Mutating a minibinder against the flagellar protein FliJ

A tryptophan stands out on the helical binding surface of FliJ, a flagellar protein from Gammaproteobacteria. Further along the site lies a leucine-rich patch, bordered by arginines and acidic residues. The binder has 94 residues and meets this surface mainly with its first two helices. All structures and binding outcomes here are computed, not measured.

Target sequence: MSPFITDIFAAQQACLDAMRSGDVERTHTAWQRYDERIRRMPLADLLPADLRRVLVGHRALEEAASAARDKLAEQRQTMTRQQDADRAYRSSQAGTVQR

Starting binder: MARRFRRFVDELNALIQEVPDASTPEAREDIAEGLYVFTREYMLLMFLPTGDDADEKLAFAFRRFRQRVRRRRFFRDRRFRRRRRRRRRRRRRR

Each round mutates the template, meaning the best binder so far.

Round 1. Pro25→Arg + Thr39→Ile alters helix 2. Pro25 has no stable contact with FliJ, while Thr39 sits against target Trp31, Tyr34, Asp35 and Ile38. The predicted change in binding is a decrease, and the template stays. The variant cannot be placed reliably on the target, so the loss cannot be traced to a contact or to either mutation.

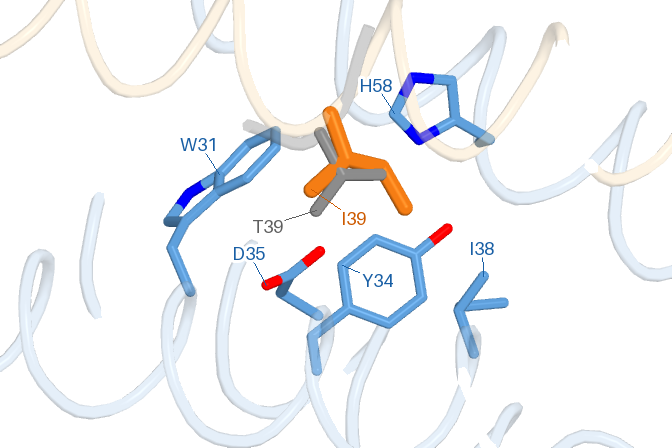
Thr39→Ile beside target Trp31, Tyr34, Asp35 and Ile38, with the old side chain gray, the new one orange and target residues blue. These views use one predicted model apiece and draw its polar contacts as dashes; the text counts only contacts that most of the models share.

Round 2. Val19→Ala trims a helix 1 side chain that touches target Pro48, Leu51 and Arg52. Predicted affinity goes down sharply, and the mutation is dropped. No dependable pose emerges. The starting design may rely on valine's methyl groups to cover this end of the nonpolar patch.

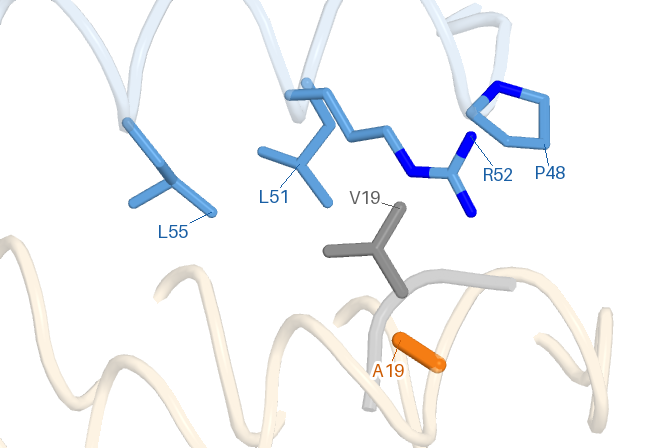
Val19→Ala with target Pro48, Leu51, Arg52 and Leu55.

Round 3. Asn13→Asp puts a charge on a helix 1 residue that hydrogen-bonds to target Arg59. The modelled grip neither tightens nor loosens, so the template keeps Asn13. The aspartate forms a salt bridge with Arg59, which perhaps only repays the cost of stripping water from the charges.

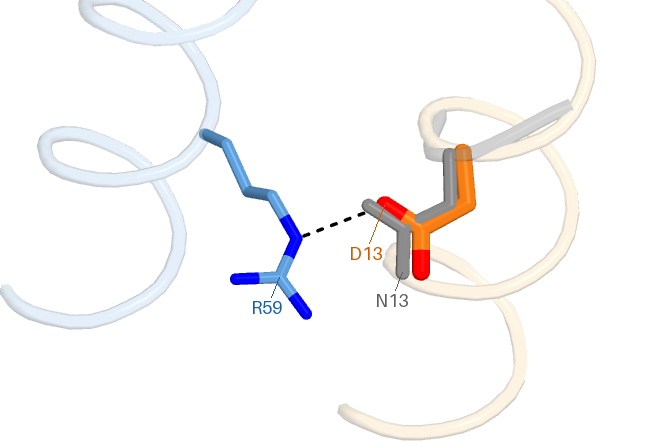
Asn13→Asp next to target Arg59.

Round 4. Phe47→Leu replaces a helix 2 ring that rests on target Val24 and His28. The computed verdict for binding is impairment, and Phe47 stays. The leucine meets target Thr27 and His28, and binder Phe38 gains contact with target Glu62. A smaller aliphatic group probably covers this edge of the site less well than a flat ring.

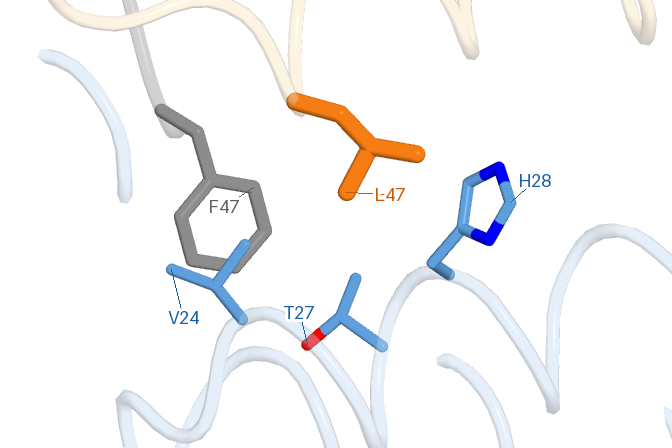
Phe47→Leu near target Val24, Thr27 and His28, with the old binder superposed on the new pose.

Round 5. Ala2→Arg + Leu12→Thr + Gln17→Asp alters helix 1. Of these, only Leu12 has steady contacts, with target Leu55, His58, Arg59 and Glu62. The set is predicted to enhance affinity and becomes the template. Thr12 still touches Arg59 and hydrogen-bonds to Glu62, while binder Leu15 gains target Leu55 and binder Phe38 loses its packing against target His58. A hydroxyl plausibly suits these charged neighbours, though no mutation is tested alone.

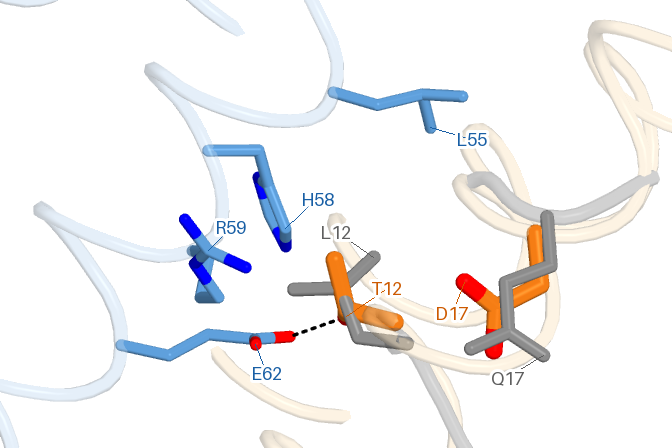
Leu12→Thr + Gln17→Asp with target Leu55, His58, Arg59 and Glu62.

Round 6. Asn13→Val + Val19→Thr + Arg40→Met spans both helices. Asn13 hydrogen-bonds to target Arg59, Val19 touches target Pro48, Leu51 and Arg52, and Arg40 forms a salt bridge with target Asp35 while lying near target Arg39. Predicted binding declines steeply, and the set is discarded. There is no trustworthy pose, but removing polar partners and putting a hydroxyl on a largely nonpolar surface could both contribute.

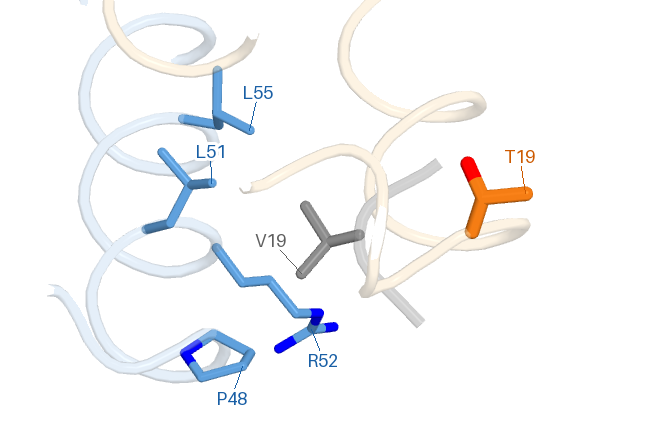
Val19→Thr near target Pro48, Leu51 and Arg52, with the variant superposed on the earlier design's pose.

Round 7. The mutations are Ile16→Asp + Arg28→Leu + Met46→Glu. Ile16 in helix 1 lies against target Arg52, Leu55, Val56 and Arg59. In helix 2, Arg28 touches target Leu51, and Met46 touches target Met19, Trp31 and Ala65. The computed change in binding is a large decrease, so the template stands. With no reliable pose, burial of carboxylates against nonpolar groups is a likely but unconfirmed cause.

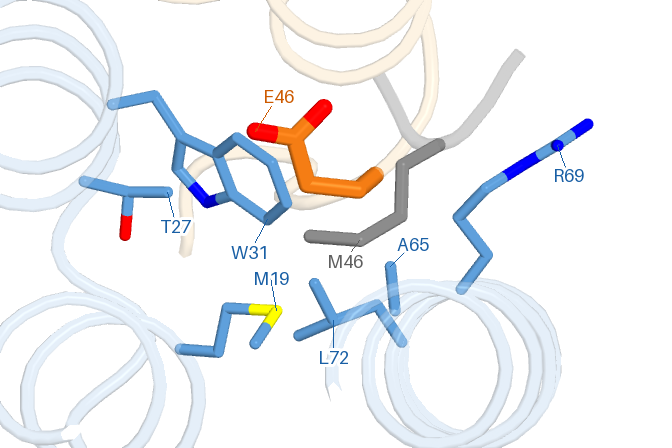
Met46→Glu among target Met19, Trp31, Ala65 and Arg69.

Round 8. Ile16→Tyr + Ala32→Trp + Met46→Trp introduces aromatic rings. Ile16 and Met46 sit as just described, and Ala32 in helix 2 faces target Leu43. Predicted affinity falls a long way, and nothing carries forward. The variant finds no convincing placement, possibly because the rings are too bulky to let the helices meet.

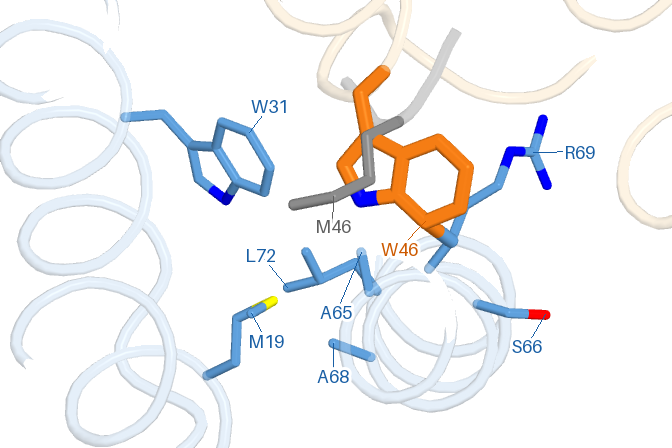
Met46→Trp with target Met19, Trp31, Ala65 and Leu72.

Round 9. Val19→Ala is now made on the round 5 template, where valine still touches target Pro48, Leu51 and Arg52. The modelled grip is about the same, and Val19 stays. Alanine keeps only Arg52, and binder Phe47 loses target Val24. However, binder Pro20 reaches Arg52, and binder Arg28 hydrogen-bonds to the backbone of target Leu43 and Ala44. These gains may compensate, and the contrast with round 2 suggests that a mutation's cost depends on its background.

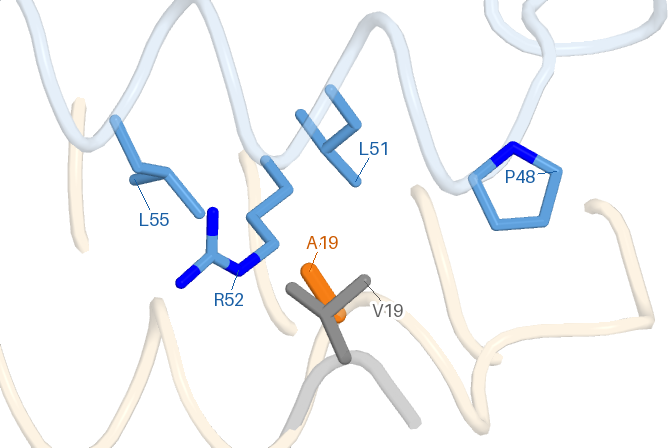
Val19→Ala facing target Pro48, Leu51, Arg52 and Leu55.

Round 10. The mutations are Val9→Arg + Tyr42→Asn + Met43→Gln. Val9 in helix 1 touches target Arg59. In helix 2, Tyr42 contacts target Trp31, Glu62 and Ala65 and hydrogen-bonds to the Glu62 backbone, while Met43 contacts target Trp31 and Gln32. The predicted verdict for binding is no change, so the template remains. Arg9 keeps Arg59 and adds a salt bridge to target Glu63, while Asn42 and Gln43 touch only Trp31. Opposing effects may be cancelling.

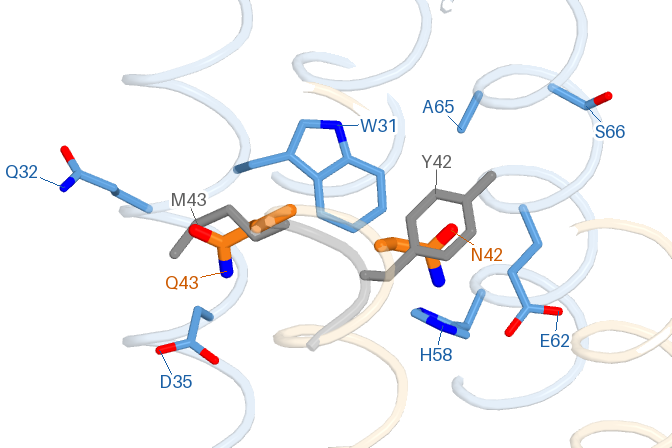
Tyr42→Asn + Met43→Gln around target Trp31, Gln32, Glu62 and Ala65.

Round 11. Leu15→Asp + Tyr42→Ala + Met43→Ala changes a helix 1 leucine resting on target Leu55 and the same pair beside target Trp31. The set is predicted to reduce affinity greatly and is dropped. No credible pose results. A charge against Leu55, an uncovered tryptophan, or both could be responsible.

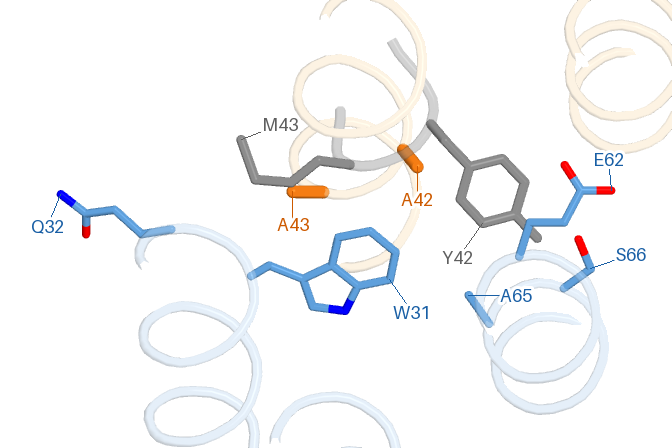
Tyr42→Ala + Met43→Ala with target Trp31, Gln32, Glu62 and Ala65.

Round 12. Tyr42→Asn + Met43→Gln again replaces the pair that covers target Trp31 and reaches Gln32, Glu62 and Ala65, this time keeping binder Val9. Predicted binding improves, and the variant becomes the template. Both amides touch Trp31 while the other contacts lapse, so the contacts do not explain the gain. Comparison with round 10 implies that Val9→Arg cancels the benefit despite its salt bridge.

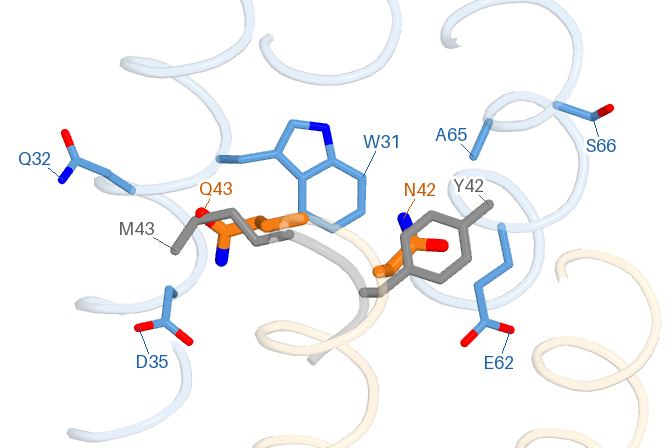
Tyr42→Asn + Met43→Gln beside target Trp31, Gln32, Asp35 and Glu62.

Round 13. Phe8→Leu shrinks a helix 1 residue that leans on target Glu62. The predicted change in binding is an increase, and Leu8 joins the template. It only grazes Glu62, and binder Ile16 loses contact with target Arg52. Removing the ring may leave the glutamate better hydrated, although no new contact accounts for the result.

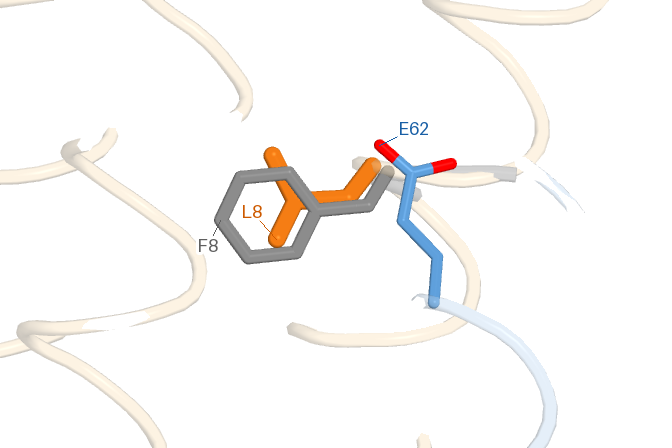
Phe8→Leu next to target Glu62.

Round 14. Phe38→Leu changes a helix 2 residue in marginal contact with target His58 and Glu62. Predicted affinity stays about the same, and Phe38 is retained. Leucine is equally peripheral, which probably explains the tolerance. Elsewhere, binder Ile16 regains target Arg52, binder Arg28 touches target Ala44 and bonds to its backbone, and binder Glu29 leaves target Leu43.

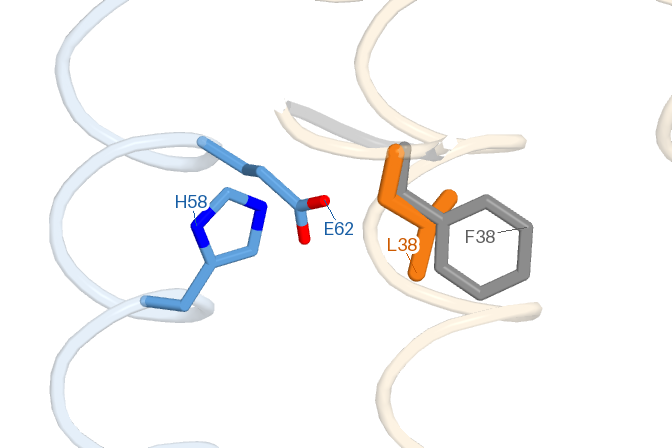
Phe38→Leu with target His58 and Glu62.

Round 15. Thr39→Ile + Arg64→Glu changes the threonine against target Trp31, Tyr34, Asp35 and Ile38, plus a helix 3 arginine with no lasting target contact. The modelled grip is neither tighter nor looser, and the template stands. Ile39 keeps those neighbours and adds target His58, so there appears to be room for it. This hints that Pro25→Arg drives the loss in round 1, though the backgrounds differ.

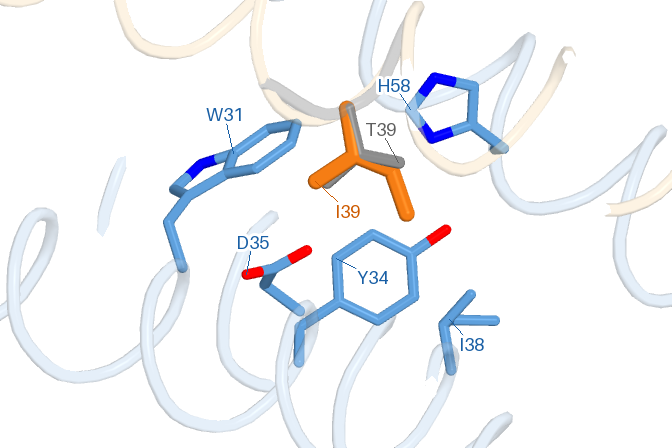
Thr39→Ile among target Trp31, Tyr34, Asp35, Ile38 and His58.

Round 16. Asn42→Asp + Leu45→Glu + Phe47→Gln alters the end of helix 2. Asn42 touches target Trp31, and the Leu45 backbone hydrogen-bonds to target Arg69. Phe47 rests on target Thr27 and His28, with its backbone bonded to target Arg76. Predicted binding declines sharply, and the set is rejected. Asp42 keeps Trp31 and bonds to target His58 but sits near the like charge of target Glu62, while Glu45 and Gln47 merely brush the arginines. Charge repulsion, lost backbone bonds and the missing ring may all contribute.

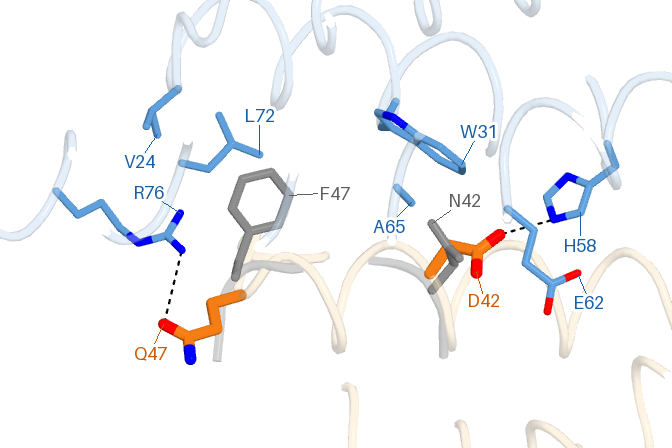
Asn42→Asp + Phe47→Gln with target Trp31, His58, Glu62 and Arg76.

The best design is the round 13 template, carrying Ala2→Arg + Phe8→Leu + Leu12→Thr + Gln17→Asp + Tyr42→Asn + Met43→Gln. It is predicted to bind far better than the start, and its interface is modelled with confidence.

Final binder: MRRRFRRLVDETNALIDEVPDASTPEAREDIAEGLYVFTRENQLLMFLPTGDDADEKLAFAFRRFRQRVRRRRFFRDRRFRRRRRRRRRRRRRR

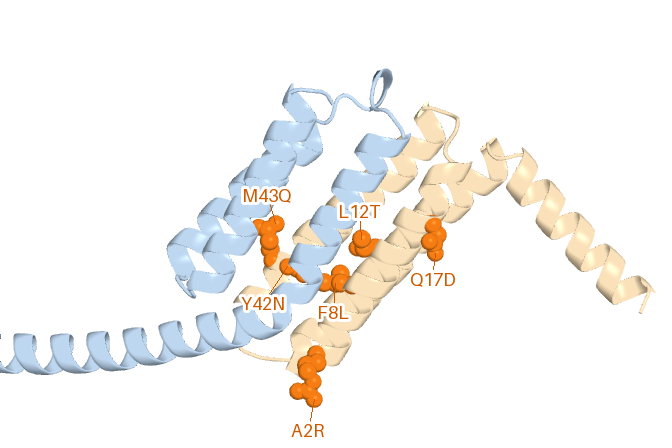
The final complex, with the target pale blue, the binder pale orange and side chains that differ from the start as orange spheres.

The predictions favor a nonpolar core of moderately sized side chains. Binder Leu15, Ile16, Val19, Ile31, Ala32 and Leu35 cover the patch around target Leu43, Leu51 and Leu55. Target Trp31 is surrounded by binder Thr39, Met46 and the jointly favored amides Asn42 and Gln43, with aromatic Phe47 nearby on target Thr27 and His28.

Along the charged border, the favored design is polar. Binder Thr12 bonds to target Glu62, Asn13 to target Arg59, and Arg40 and Gln43 to target Asp35, while the backbone around the end of helix 2 engages target Arg69 and Arg76. Leucine is preferred to phenylalanine at binder position 8, and the reverse holds at 47.

The predictions argue against acids at binder positions 15, 16, 42, 45 and 46, bulky rings at 16, 32 and 46, and alanines at 42 and 43, although all of these are tested only in combinations. Shrinking Val19 is risky, and an added salt bridge is no assurance of better predicted binding.